Substitutions in a nanobody against a helix-turn-helix protein

The starting design was a 116-residue nanobody, modelled with all three CDRs against a largely helical surface of an HTH cro/C1-type domain-containing protein from Erysipelotrichales. All structures and binding effects described here were computed, not measured.

Target sequence: MYLQKNFNYLKKKNNLTYRDIRSFLKCGTETINIVSNGDQNNVRIEIVVKLAELLNVSLDELVKIDLENLEKNT

Starting nanobody: QVQLQESGGGLVQPGGSLRLSCAASGDISSFHIMGWYRQSPGKQRELVATIISNRVINHVYSVKGRFTISRENAKNAWYLQMNSLKPEDTGVYYCHAVNDNDVESWGQGTQVTVSS

Backbone model:
């Protein structure tokens, strides 16, 4: 599963801050810490859906595809 | 608290264009987030386009470059240009903002109907 890797990659690529993401998701820092550094299996599905929306990718791309590796090979 | 009012919705044929406007009752130059959502019948409200931290985040992905968000600070407004409209774009469109203090505001919604 690539949710955490893709989150950190896409956040940097899009120049988003943690505040930007918290404000968009309407969540606290604990939620963001779980996605960024914690156990990605503990992220609520509603957060994953909102992240896919914010980061402008499909759920399949966000979770199942190593987006940084894919971009390097194209 | 800032009040938001949408305008520009209506009935349009497939392939047509509409421009939605969101007018804010206050200064938008320091807003953290400005955006557009839509809600189609039987579906949850979804993000269409957004500007975050004065950066235009890519917003056309819901529509493959058919929709464009823009802002006009001097008029305290932001816009959604919708081109090549399809029946699937039918829904209620809401403008959305988060100010510098993370206070959220929503408009009342404007109906967009794309019908042959």
């Amino acid at each position: 599963m690539y949710l955490q890797k893709n989150f950190n990659y896409l956040k940097k690529k899009n120049n988003l801050t943690y505040r930007d993401i918290r404000s968009f998701l309407k969540c606290g820092t604990e939620t963001i810490n779980i996605v960024s550094n914690g156990d990605q299996n503990n992220v609520r599905i509603e957060i994953v859906v909102k992240l896919a929306e914010l980061l402008n990718v499909s759920l399949d791309e966000l979770v199942k595809i190593d987006l940084e590796n894919l971009e390097k090979n194209t | 608290q800032v009040q938001l009012q949408e305008s520009g919705g209506g009935l349009v044929q497939p392939g047509g264009s509409l421009r939605l406007s969101c007018a804010a009752s206050g200064d938008i130059s320091s807003f953290h987030i400005m955006g557009w959502y839509r809600q189609s019948p039987g579906k949850q409200r979804e993000l269409v386009a957004t500007i975050i931290s004065n950066r235009v985040i890519n917003h056309v992905y819901s529509v493959k470059g058919r929709f464009t968000i823009s802002r006009e600070n001097a008029k305290n407004a932001w816009y959604l240009q919708m081109n090549s409209l399809k029946p699937e774009d039918t829904g209620v469109y809401y403008c959305h903002a988060v100010n510098d203090n993370d206070v959220e505001s929503w408009g009342q919604g404007t109906q967009v109907t794309v019908s042959s």

Residues are numbered sequentially along each chain, without an antibody numbering scheme. In CDR1, His32 hydrogen-bonded to target Asp20 and Ser23, and Ile33 lay against target Ser23 and Phe24. In CDR2, Ile52, Ser53 and Arg55 surrounded target Asp20. In CDR3, Asp102 and Glu104 formed salt bridges with target Arg19 and Lys26, respectively. Framework Leu47 met target Phe24 and Glu53. Each step made substitutions in the baseline, the best nanobody so far.

Step 1 combined S53R, N58E and D100W, and predicted affinity decreased sharply. Ser53 had hydrogen-bonded to target Asp20, Asn58 had grazed target Asn56, and Asp100 had made a backbone hydrogen bond with target Arg19. The variant could not be placed reliably on the target. Arginine and tryptophan may have been too bulky, but no single cause could be assigned.

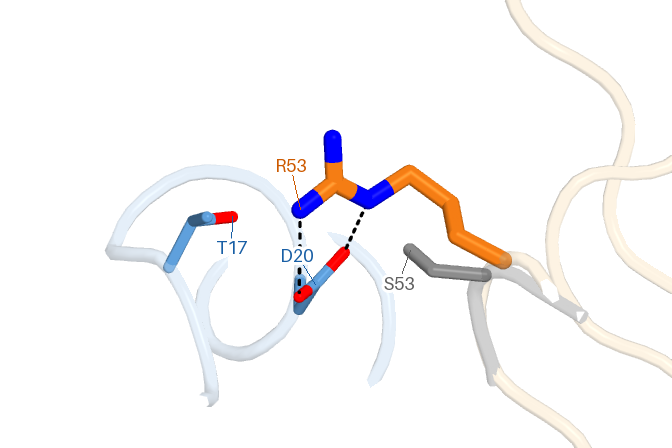
S53R near target Thr17 and Asp20, with the old side chain gray, the new one orange and target residues blue. Throughout, dashed lines are the polar contacts of just the one model drawn; only those that persist from model to model count as bonds in the text.

Step 2 made V98M in CDR3, which was predicted to stabilize the complex. Valine had made no consistent contact, whereas methionine rested against target Ser23 and Lys26. Its longer, flexible side chain probably reached a surface that valine could not, including the hydrocarbon stem of the lysine. Met98 entered the baseline.

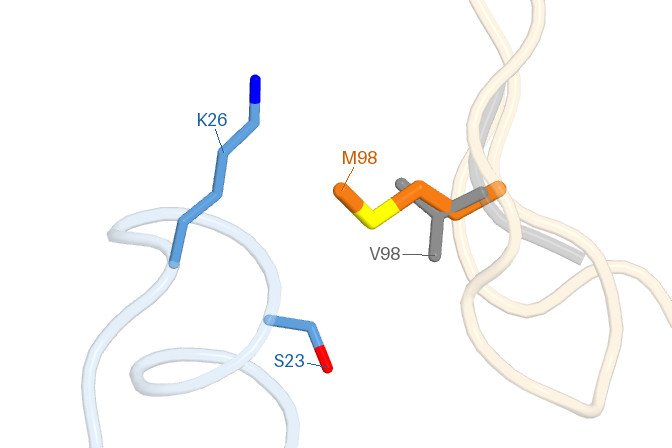
V98M beside target Ser23 and Lys26.

Step 3 introduced I33V, I52L and N58E, with a strongly negative predicted effect. In the baseline, Ile33 touched target Ser23, Ile52 lay against target Leu16 and Asp20, and Asn58 made a backbone hydrogen bond with target Asn56. No dependable binding pose remained. Shortening one isoleucine and moving the branch of the other may have spoiled the fit, although the added charge could also have contributed.

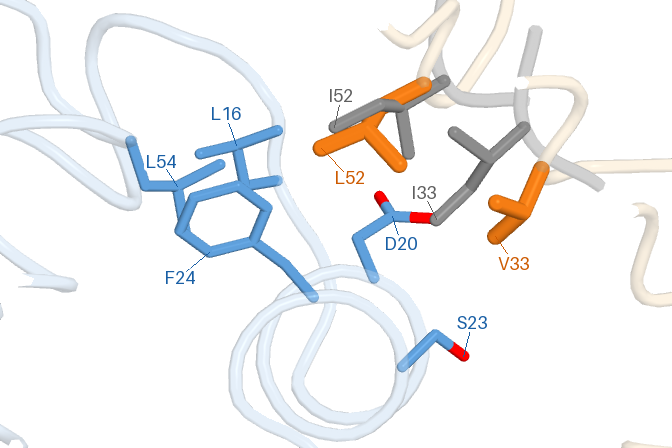
I52L and I33V with target Leu16, Asp20, Ser23, Phe24 and Leu54.

In step 4, H32K, R55Y and E104W gave a variant far inferior by the score. His32 had hydrogen-bonded to target Asp20 and Ser23, Arg55 had touched target Asn15, and Glu104 had paired with target Lys26. The variant's position was uncertain. Tryptophan could not preserve that salt bridge, and lysine at 32 may have been repelled by the neighboring target Arg19.

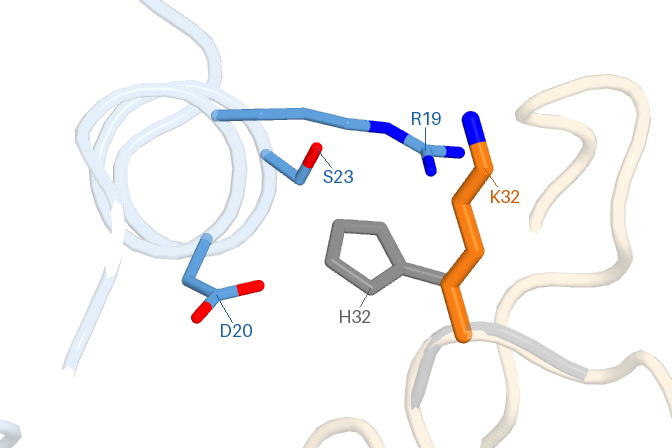
H32K, overlaid on the baseline pose, near target Arg19, Asp20 and Ser23.

Step 5 tried I52L, R55S and E104D, which were predicted to destabilize the complex greatly. The modelling did not settle on a pose. Aspartate kept the charge of Glu104 but may have been too short to reach target Lys26. Serine likewise lacked the reach of Arg55 toward target Asn15, and leucine changed the shape presented to target Leu16 and Asp20.

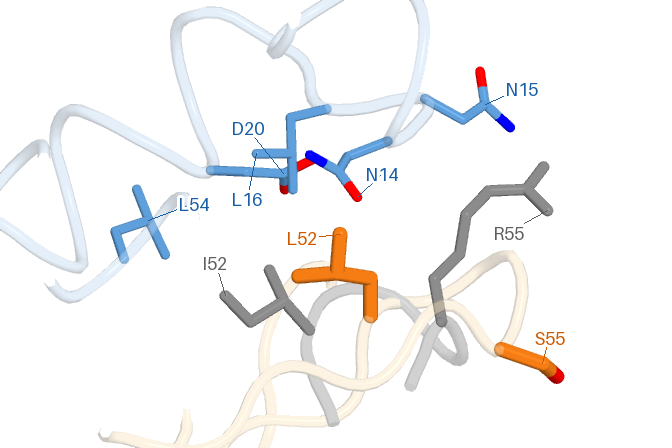
I52L and R55S with target Asn14, Asn15, Leu16, Asp20 and Leu54.

Step 6 paired R55T with D102S, and predicted affinity fell steeply. Asp102 had formed a salt bridge with target Arg19 and a hydrogen bond with target Ser23, while Arg55 had rested on target Asn15. With small neutral residues at both sites, no reliable complex emerged, perhaps because contacts were removed without replacement.

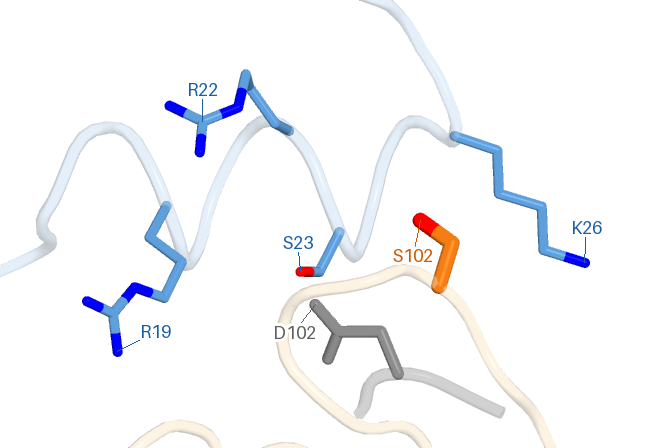
D102S near target Arg19, Arg22, Ser23 and Lys26.

Step 7 made D102P and E104N in CDR3. The predicted effect was strongly negative, and the binding orientation was unresolved. These substitutions removed the charges that had paired with target Arg19 and Lys26, and proline may also have constrained the loop.

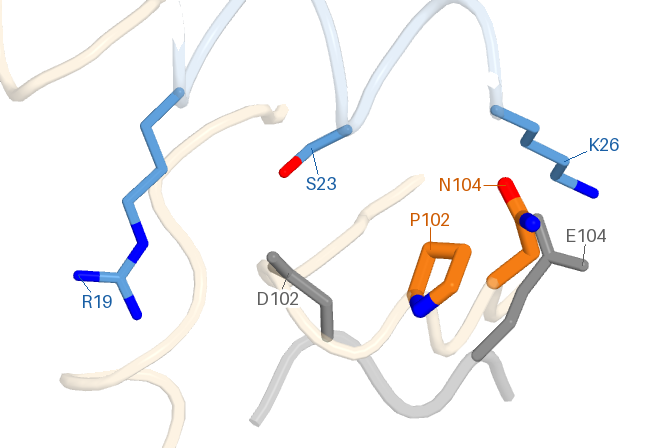
D102P and E104N with target Arg19, Ser23 and Lys26.

With H32Y, S53N and R55Q in step 8, the design was much inferior by the score. His32 and Ser53 had both hydrogen-bonded to target Asp20, and Arg55 had contacted target Asn15. The replacements could all donate hydrogen bonds, yet no convincing pose resulted, suggesting that size and geometry mattered as well as polarity.

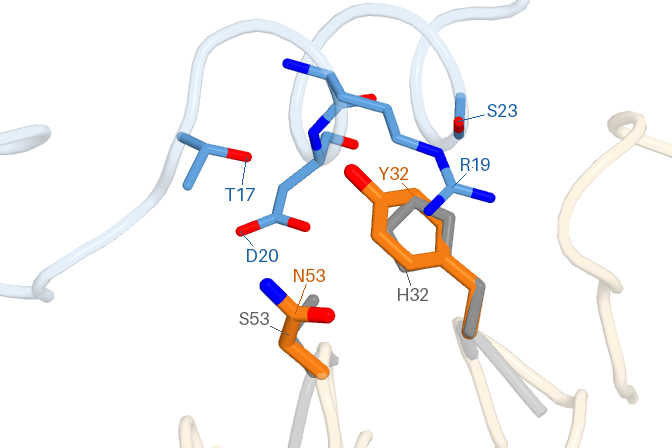
H32Y and S53N, overlaid on the baseline pose, near target Thr17, Arg19, Asp20 and Ser23.

Step 9 introduced D100Y, D102Y and E104M, and a large destabilization was predicted. The original acidic residues had faced target Arg19 and Lys26. Their larger, neutral replacements could form no salt bridges, which may explain why the variant had no well-defined placement.

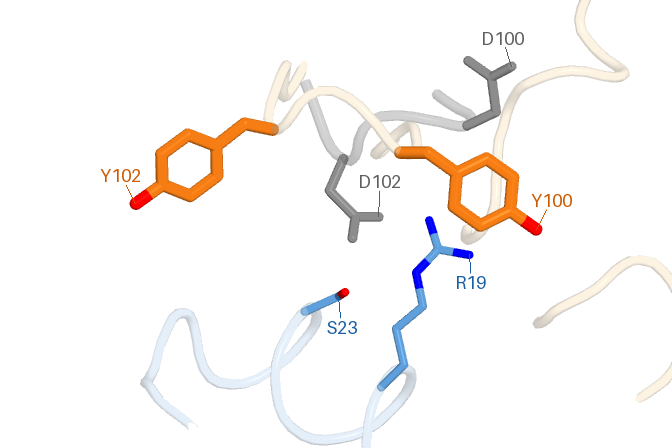
D102Y and D100Y, overlaid on the baseline pose, near target Arg19 and Ser23.

Step 10 tested S53N alone, and predicted affinity decreased greatly. Asparagine hydrogen-bonded to target Asp20 just as serine had, so the contacts did not explain the loss. This substitution might have been enough to account for step 8. The baseline remained the V98M design.

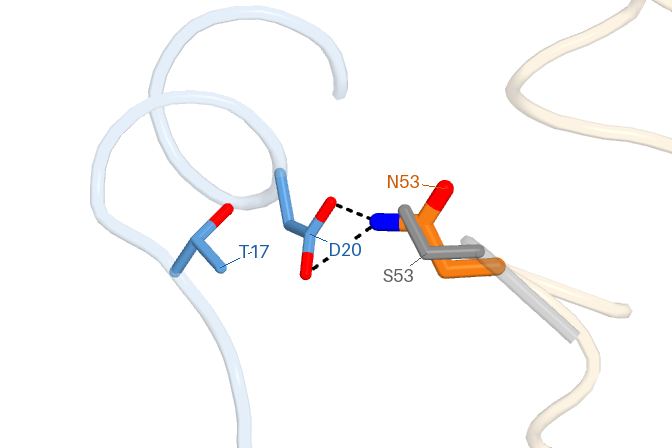
S53N beside target Thr17 and Asp20.

Step 11 combined V56Y, N58V and D102R, and predicted affinity increased. Val56 had made no regular contact, but tyrosine lay against target Asn14, Leu16 and Leu54 and hydrogen-bonded to target Asn56 and the backbone of target Leu54. Position 58 exchanged its backbone hydrogen bond for packing against target Phe24 and Leu54, a nonpolar patch suited to valine. Position 102 gave up target Arg19 and Ser23, instead lying along target Lys26 and hydrogen-bonding to its backbone.

Elsewhere, the binder's Thr50 and Ile52 gained contact with target Phe24, while Ser53 lost its bond to target Asp20 and Leu47 left target Glu53. Broader hydrophobic coverage plausibly outweighed the losses, though no substitution could be credited alone. The Asp102 salt bridge was evidently dispensable in this setting. All three substitutions were carried forward.

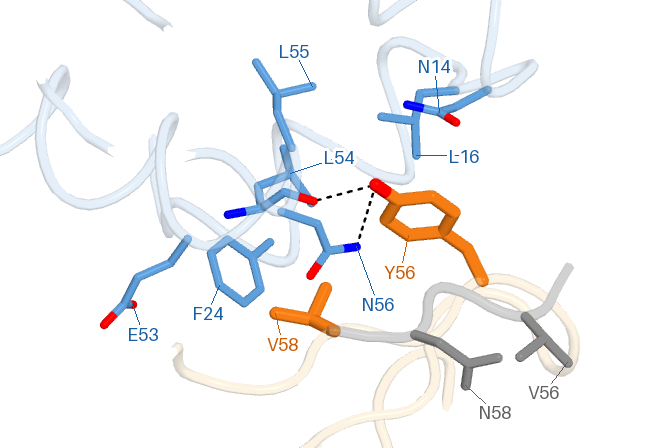
V56Y and N58V with target Asn14, Leu16, Phe24, Leu54 and Asn56.

Step 12 made Y56N and D100L, which were predicted to destabilize the complex severely. Asparagine lacked the ring that had covered target Leu16 and Leu54, and leucine could not keep the salt bridge that Asp100 now made with target Arg19. Either loss could explain the absence of a trustworthy pose.

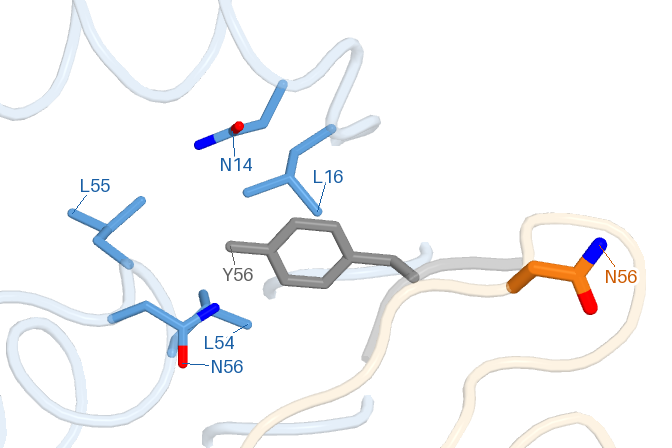
Y56N, overlaid on the baseline pose, near target Asn14, Leu16, Leu54 and Asn56.

In step 13, N54G and H96W produced a design superior by the score. Position 54 made no lasting contact before or after. His96 had made none either, but tryptophan lay against target Lys26, and a broad aromatic ring is a good partner for a lysine side chain. Framework Tyr37 gained a hydrogen bond to the same lysine, and framework Lys64 bonded to target Asn56 as Tyr56 released it. His32 lost a bond to target Arg19. Glycine may also have eased the CDR2 turn, so the credit remained shared. Both substitutions joined the baseline.

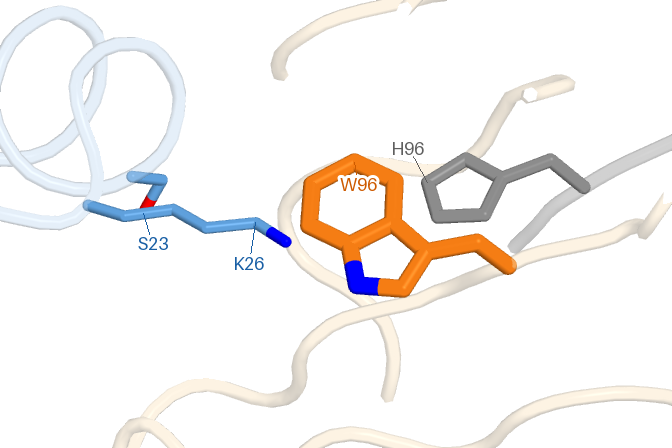
H96W beside target Ser23 and Lys26.

Step 14 tried I52V and Y56L, with a large negative predicted effect. Val52 kept contact with target Asp20 but no longer reached target Phe24. The binder's Leu56 only brushed target Leu16 and Leu54 and could not supply tyrosine's hydrogen bond. New contacts from Val58 and Tyr61 to target Glu53 and Ala52, respectively, did not compensate. Hydrophobicity without sufficient reach appeared inadequate here.

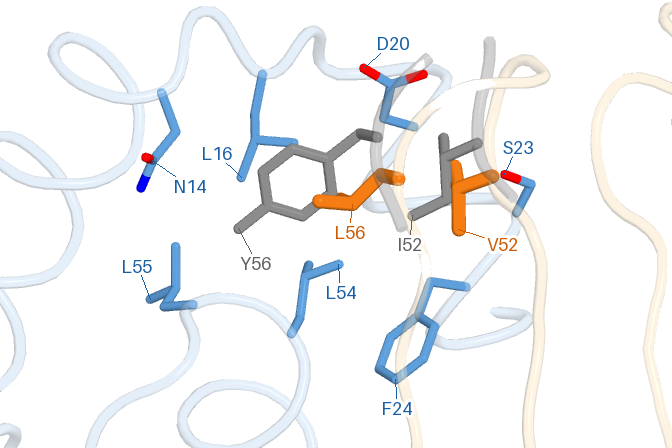
Y56L and I52V with target Asn14, Leu16, Asp20, Phe24 and Leu54.

Step 15 introduced H32G, V58H and E104V, and predicted affinity dropped markedly. The variant could not be positioned with confidence. Glycine removed the side chain that met target Arg19 and Asp20, histidine put a larger, polar ring where valine had fitted target Phe24 and Leu54, and Val104 could not form a salt bridge with target Lys26.

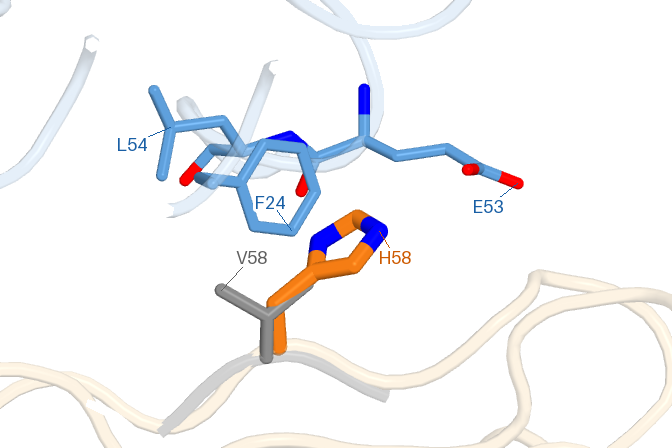
V58H, overlaid on the baseline pose, near target Phe24, Glu53 and Leu54.

Step 16 paired M34D with N101D, and the predicted effect was positive. Neither position contacted the target consistently before or after. His32 regained its hydrogen bond to target Arg19, and Arg102 moved from the like-charged target Arg22 back to target Lys26. An indirect effect on loop shape or charge was possible, but the contacts did not establish the cause. Both substitutions were kept.

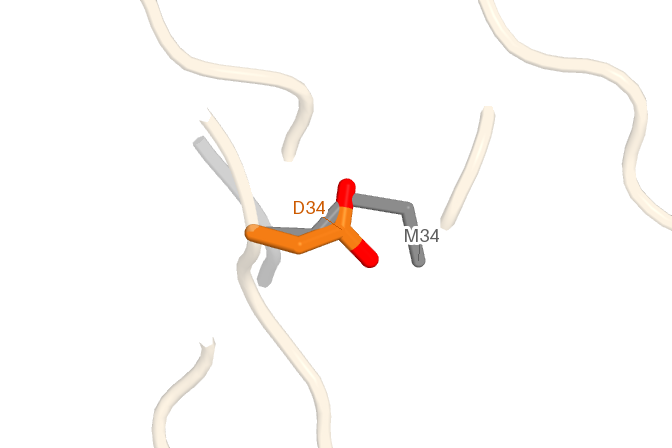
M34D, with no target residue close enough to be drawn.

This design was the best overall, far superior to the start by the score, and its interface was predicted with confidence. It carried M34D, N54G, V56Y, N58V, H96W, V98M, N101D and D102R.

Final nanobody: QVQLQESGGGLVQPGGSLRLSCAASGDISSFHIDGWYRQSPGKQRELVATIISGRYIVHVYSVKGRFTISRENAKNAWYLQMNSLKPEDTGVYYCWAMNDDRVESWGQGTQVTVSS

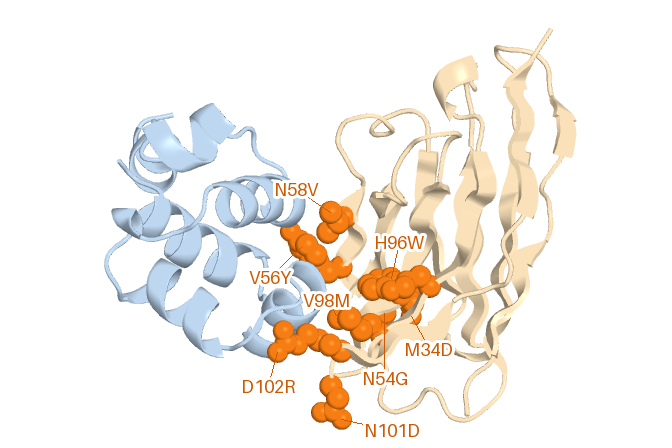
The final complex, with the target pale blue, the binder pale orange and substituted side chains as orange spheres.

The predictions favored a binder that covered three neighboring regions. The hydrophobic patch of target Leu16, Phe24 and Leu54 suited isoleucines at binder positions 33 and 52, a compact valine at 58, and a tyrosine at 56 that could both pack and hydrogen-bond. Framework Tyr61 and Lys64 added hydrogen bonds at its edge. Target Arg19 and Asp20 suited polar and complementary charged partners: His32, Arg55 and Asp100. Target Lys26 suited long or aromatic side chains, namely Trp96, Met98 and Arg102, together with Tyr37 and the acidic Glu104.

The predictions disfavored asparagine at 53, smaller residues at 52 and 56, and combinations that replaced His32, Arg55, Asp100 or Glu104. Only V98M and S53N were tested alone, so the other preferences remained inferences from grouped substitutions. Broadly, the modelling favored reaching unused target surface while preserving the fit around target Asp20 and the salt bridges made by Asp100 and Glu104.